The binder covers a patch on a bacterial thioredoxin where two helices expose an isoleucine and a valine, ringed by polar loops and charged side chains.

Target sequence: MIAICLNCNRLNNIPKNKLKNKPNCGNCKNPIYSGQPINVSGIQLTRAIEKTDELLVVDFWATWCGPCKTFAPTFKQVTTQLEPKARFIKIETEKEQVISTKHNIRSIPTLAIFKDGKEIERISGSLSAPDFINWVNQYT

Starting minibinder, 67 residues: MELERRMRRAGFSEQDIAFFRREYPELYEYMREHPGVRFEELPEEKRREIEREALEDIFLIFRELNQ

The target's I43 and V98 form the nonpolar part of the patch, with N9, S41, Q44, R47, E50, K51, E96 and K102 around them. The binder meets this surface mainly with helices 2 and 5 and nearby loops. All structures and binding outcomes here are computed predictions, not measurements. Each variant makes one substitution in the reference, the best binder so far, and is compared with it.

How does F12L rate as a change to the binder?

Result: Most likely harmful to predicted binding. F12, in the loop before helix 2, rests against the target's I43 and V98. With leucine, the binder has no reliable placement, which suggests that a smaller nonpolar group cannot stand in for the ring.

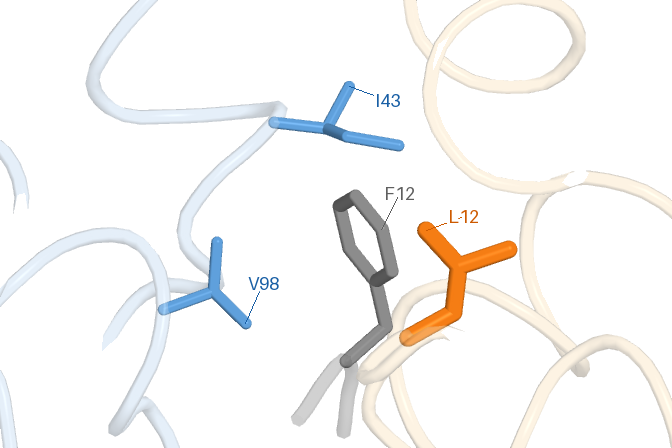
F12L, with the old side chain in gray, the new one in orange, and target residues I43 and V98 in blue. Here and below, any dashes link polar atoms that lie close in one sampled model; the text goes by what most predictions agree on, which may be fewer bonds.

Should F19G be a priority when choosing binders to make?

Result: No, predicted binding falls. From helix 2, F19 lies across the target's N9, I43, Q44 and R47. Glycine removes that broad surface and may also loosen the helix, and the modelled complex becomes uncertain.

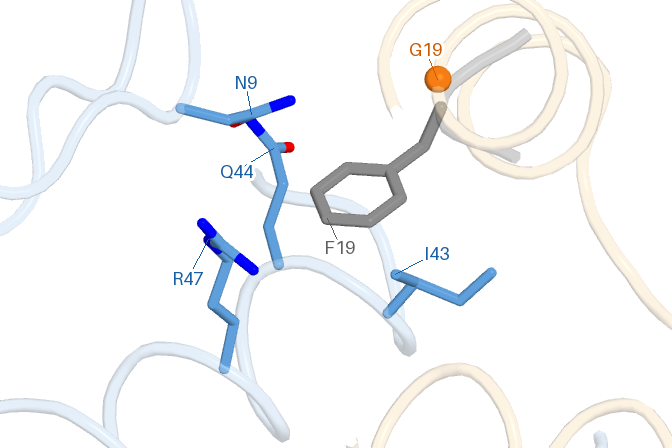
F19G beside target residues N9, I43, Q44 and R47.

Would the binder bind better or worse after E56S?

Result: Neither, it is expected to be similar. Glutamate and serine at this helix 5 position both lie against the target's E50, so the longer, charged side chain seems to add little. The reference keeps E56.

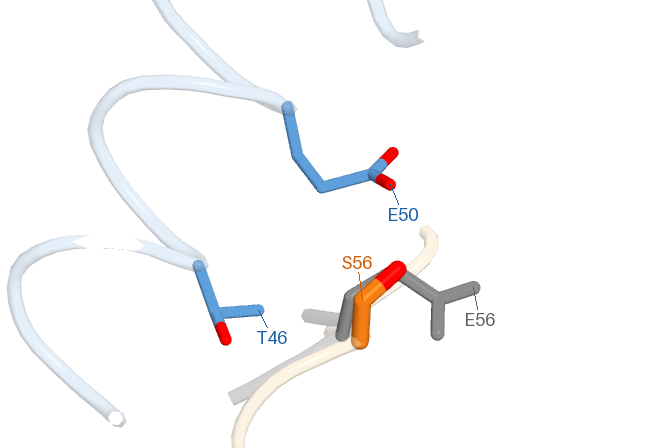
E56S with target residues T46 and E50.

What effect does Y24D have on binding?

Result: A harmful one, the prediction suggests. The binder's loop residue Y24 hydrogen-bonds to the target's R47. Aspartate could in principle pair with arginine, but it may be too short to reach from here, and no dependable bound arrangement emerges.

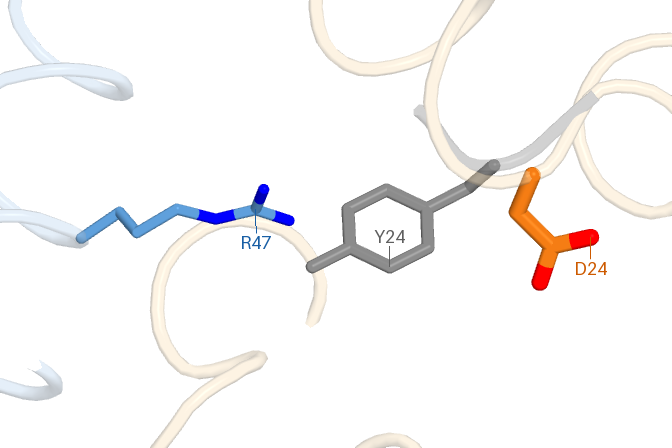
Y24D near target residue R47, with the variant laid onto the earlier design's pose.

Does Q15I deserve priority?

Result: No, modelled binding drops. Q15 in helix 2 touches the target's S41 and hydrogen-bonds to its Q44. Isoleucine cannot make that bond, a plausible cost at this polar edge, though the variant's own contacts cannot be trusted.

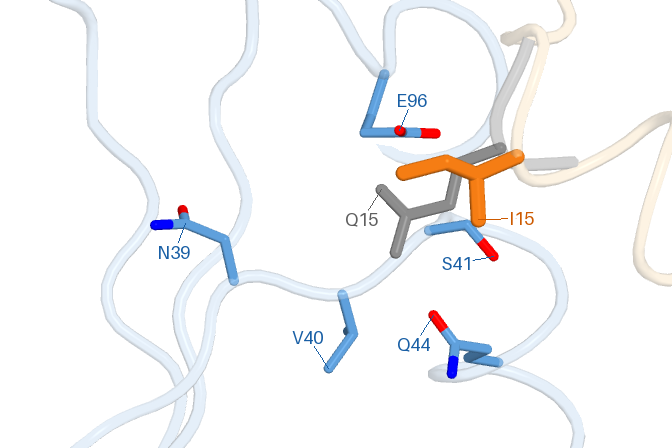
Q15I among target residues N39, V40, S41, Q44 and E96.

Is binding stronger or weaker with L60I?

Result: Weaker, as predicted. L60 in helix 5 sits against the target's V98, whereas the variant has no clear docking position. Isoleucine is the same size but branches next to the backbone, so shape is the likely problem.

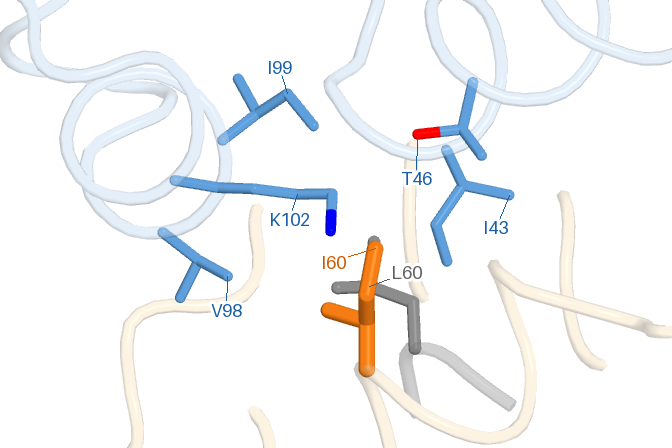
L60I facing target residues I43, T46, V98, I99 and K102.

How does E64A rate?

Result: Most likely beneficial to predicted binding. Position 64 in helix 5 contacts the target's V98 both before and after, so the contacts alone do not explain the gain. Alanine favors helices and avoids placing a charge beside valine, and either could help. E64A joins the reference.

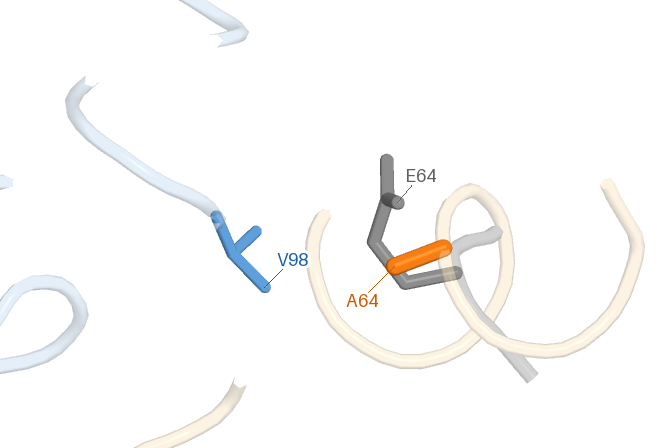
E64A next to target residue V98.

Is L60Q worth prioritizing?

Result: Not particularly, since computed binding is about unchanged. Glutamine keeps leucine's contact with the target's V98 and adds a hydrogen bond to its T46, which the binder's E56 now touches too. The new bond may offset the cost of a more polar side chain. The reference retains L60.

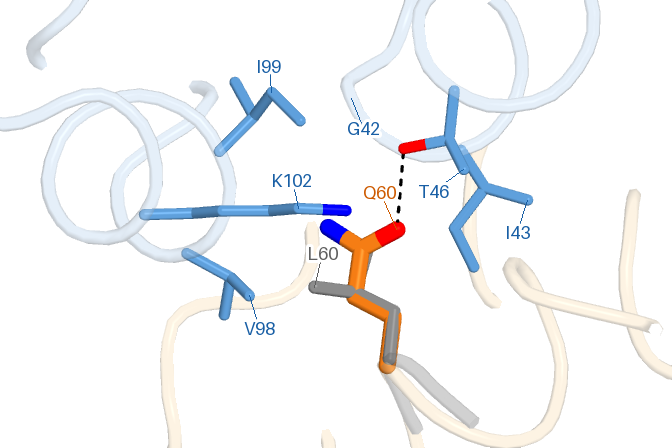
L60Q with target residues including T46, V98 and K102.

Would E23Y make the binder bind better or worse?

Result: Worse, by the prediction. E23 in helix 2 leans on the target's R47 and forms a salt bridge with it. Tyrosine leaves the binding arrangement in doubt, probably because a bulky neutral ring cannot replace the charge pairing.

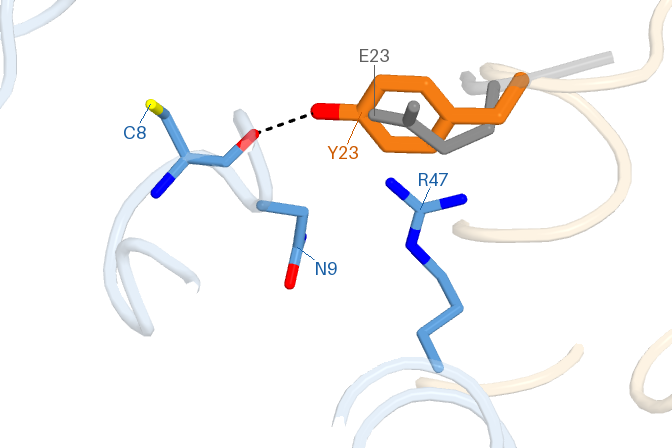
E23Y near target residues C8, N9 and R47.

How does L60G affect binding?

Result: It is predicted to be very harmful. Glycine leaves no side chain to meet the target's V98, and the binder finds no convincing position. Lost packing and a more flexible helix 5 could both contribute.

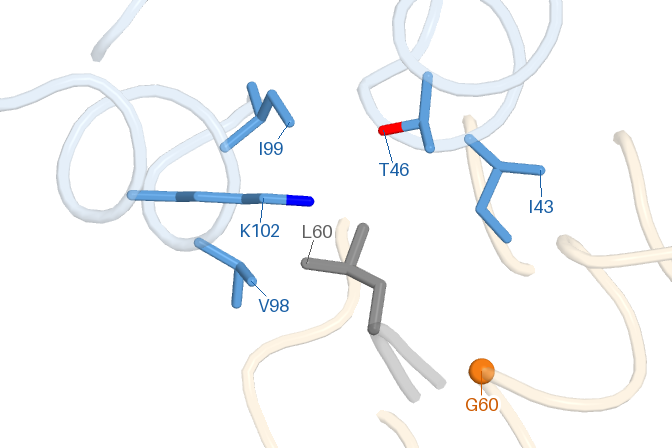
L60G opposite target residues I43, T46, V98, I99 and K102.

Should E56R move up the list of binders to make?

Result: No, expected binding falls. The binder's E56 lies against the target's like-charged E50, so reversing the charge looks attractive, yet the arginine variant cannot be placed reliably. The contacts do not explain this, although serine's tolerance hints that the trouble is adding arginine more than losing glutamate.

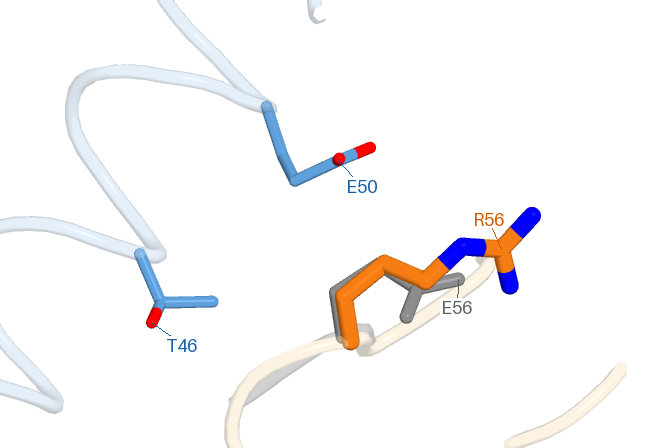
E56R with target residues T46 and E50.

Is the binder better or worse with L60W?

Result: Far worse in predicted binding. Leucine's fit against the target's V98 gives way to an ill-defined complex, and tryptophan is probably too large. Taken together, the substitutions here suggest a need for a medium-sized side chain that does not branch beside the backbone.

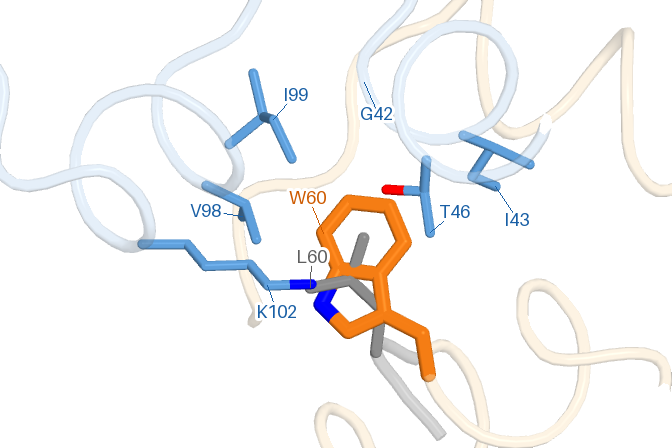
L60W among target residues G42, I43, T46, V98, I99 and K102.

How does R22G rate as a substitution?

Result: Beneficial, the prediction suggests. R22 in helix 2 only grazes the target's N9, and glycine makes no lasting contact with the target, so the interface offers no clear explanation. R22G is carried forward alongside E64A.

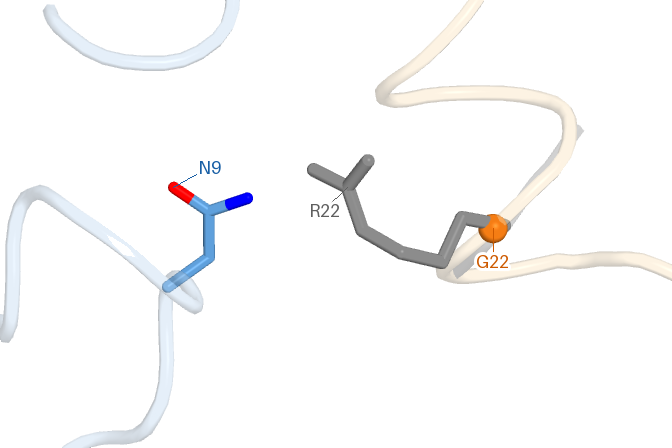
R22G near target residue N9.

Does A54G merit priority?

Result: No, modelled binding declines. A54, in the loop before helix 5, brushes the target's K51. Glycine brushes both E50 and K51, and the binder's L60 gains contact with the target's K102. These changes do not account for the decline, though extra loop flexibility might.

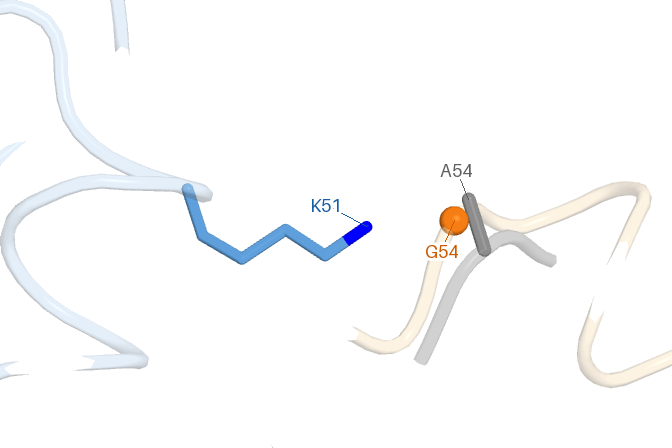
A54G beside target residue K51.

Would binding be better or worse after F19E?

Result: Far worse, as computed. Glutamate hydrogen-bonds to the target's N9 and still touches I43 and Q44, but lacks the ring's contact with R47. The binder's F12 also loses its hold on the target's I43. New contacts, from binder D57 to target T46 and R47 and from binder L60 to target I99, do not compensate. A charge probably suits the nonpolar I43 much less than a ring does.

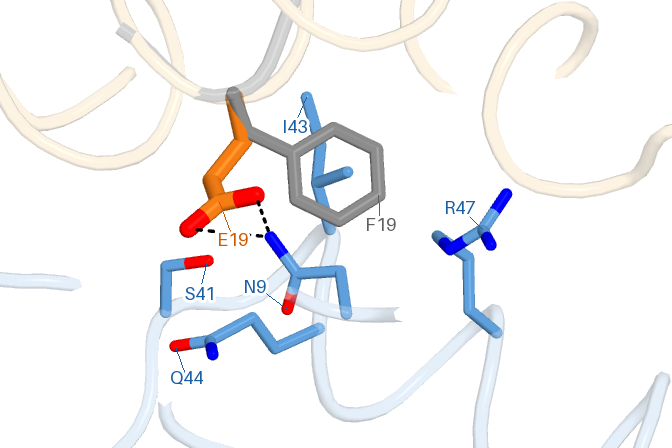
F19E with target residues N9, S41, I43, Q44 and R47.

What does D57E do for binding?

Result: It is predicted to be strongly beneficial. D57 in helix 5 touches the target's I43 and forms a salt bridge with its R47. Glutamate keeps both interactions and also lies against R47, so its extra methylene appears to allow a closer fit with the same charge. D57E enters the reference.

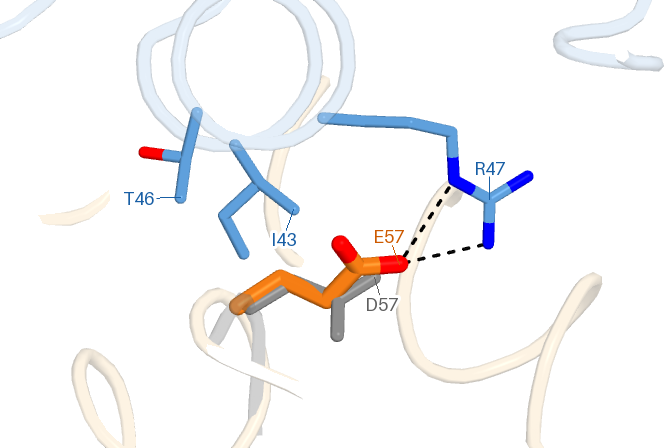
D57E facing target residues I43, T46 and R47.

Should S13Y be prioritized?

Result: No, predicted binding falls sharply. The binder's loop residue S13 hydrogen-bonds to the target's E96. Tyrosine instead settles against the target's V40 and S41, and the binder shifts. Its G11 loses a backbone hydrogen bond to target Q97, its F12 leaves target V98, and its D16 loses a bond to the backbone of target G42. Binder D16 gains a hydrogen bond to target N9, while binder E23 and E56 gain salt bridges to target R10 and K102, respectively. The large ring seems to pry the loop away at a cost these gains cannot repay.

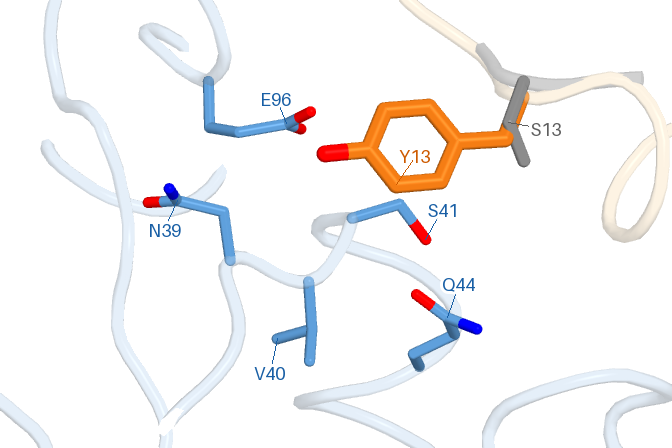
S13Y near target residues N39, V40, S41, Q44 and E96, with the old binder laid onto the new pose.

Which design comes out best overall?

The binder carrying R22G, D57E and E64A is predicted to bind far better than the starting design, and its interface is modelled with confidence.

Final sequence: MELERRMRRAGFSEQDIAFFRGEYPELYEYMREHPGVRFEELPEEKRREIEREALEEIFLIFRALNQ

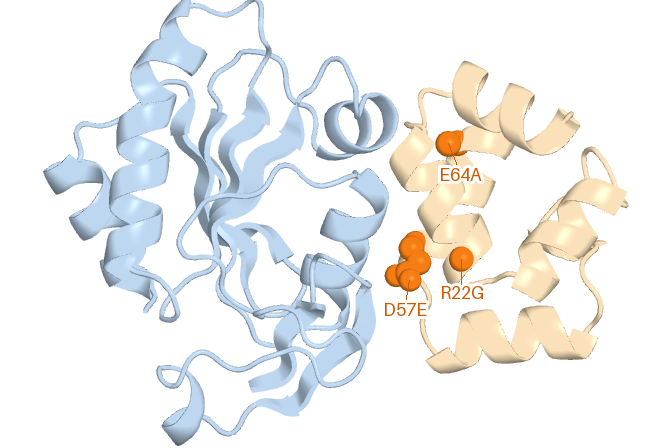
The final complex, with the target in pale blue, the binder in pale orange, and side chains that differ from the start as orange spheres.

What does this target want from a binder?

The predictions favor well-fitted cover over the target's I43 and V98. On the binder, that means phenylalanine at 12 and 19, a medium-sized leucine or glutamine at 60, and alanine over glutamate at 64. Around the target's R47, they favor acids at binder positions 23 and 57, with glutamate much preferred to aspartate at 57, and a hydrogen-bonding tyrosine at 24. At the polar edge, they support keeping the binder's small S13 and its Q15. Glycine is favored over arginine at 22, for unclear reasons.

The predictions argue against shrinking either phenylalanine, putting a charge at binder position 19, placing bulky rings at 13, 23 or 60, or using isoleucine at 15 or 60 and glycine at 54 or 60. Position 56 accepts serine but fares worse with arginine, so a nearby opposite charge on the target does not guarantee better predicted binding.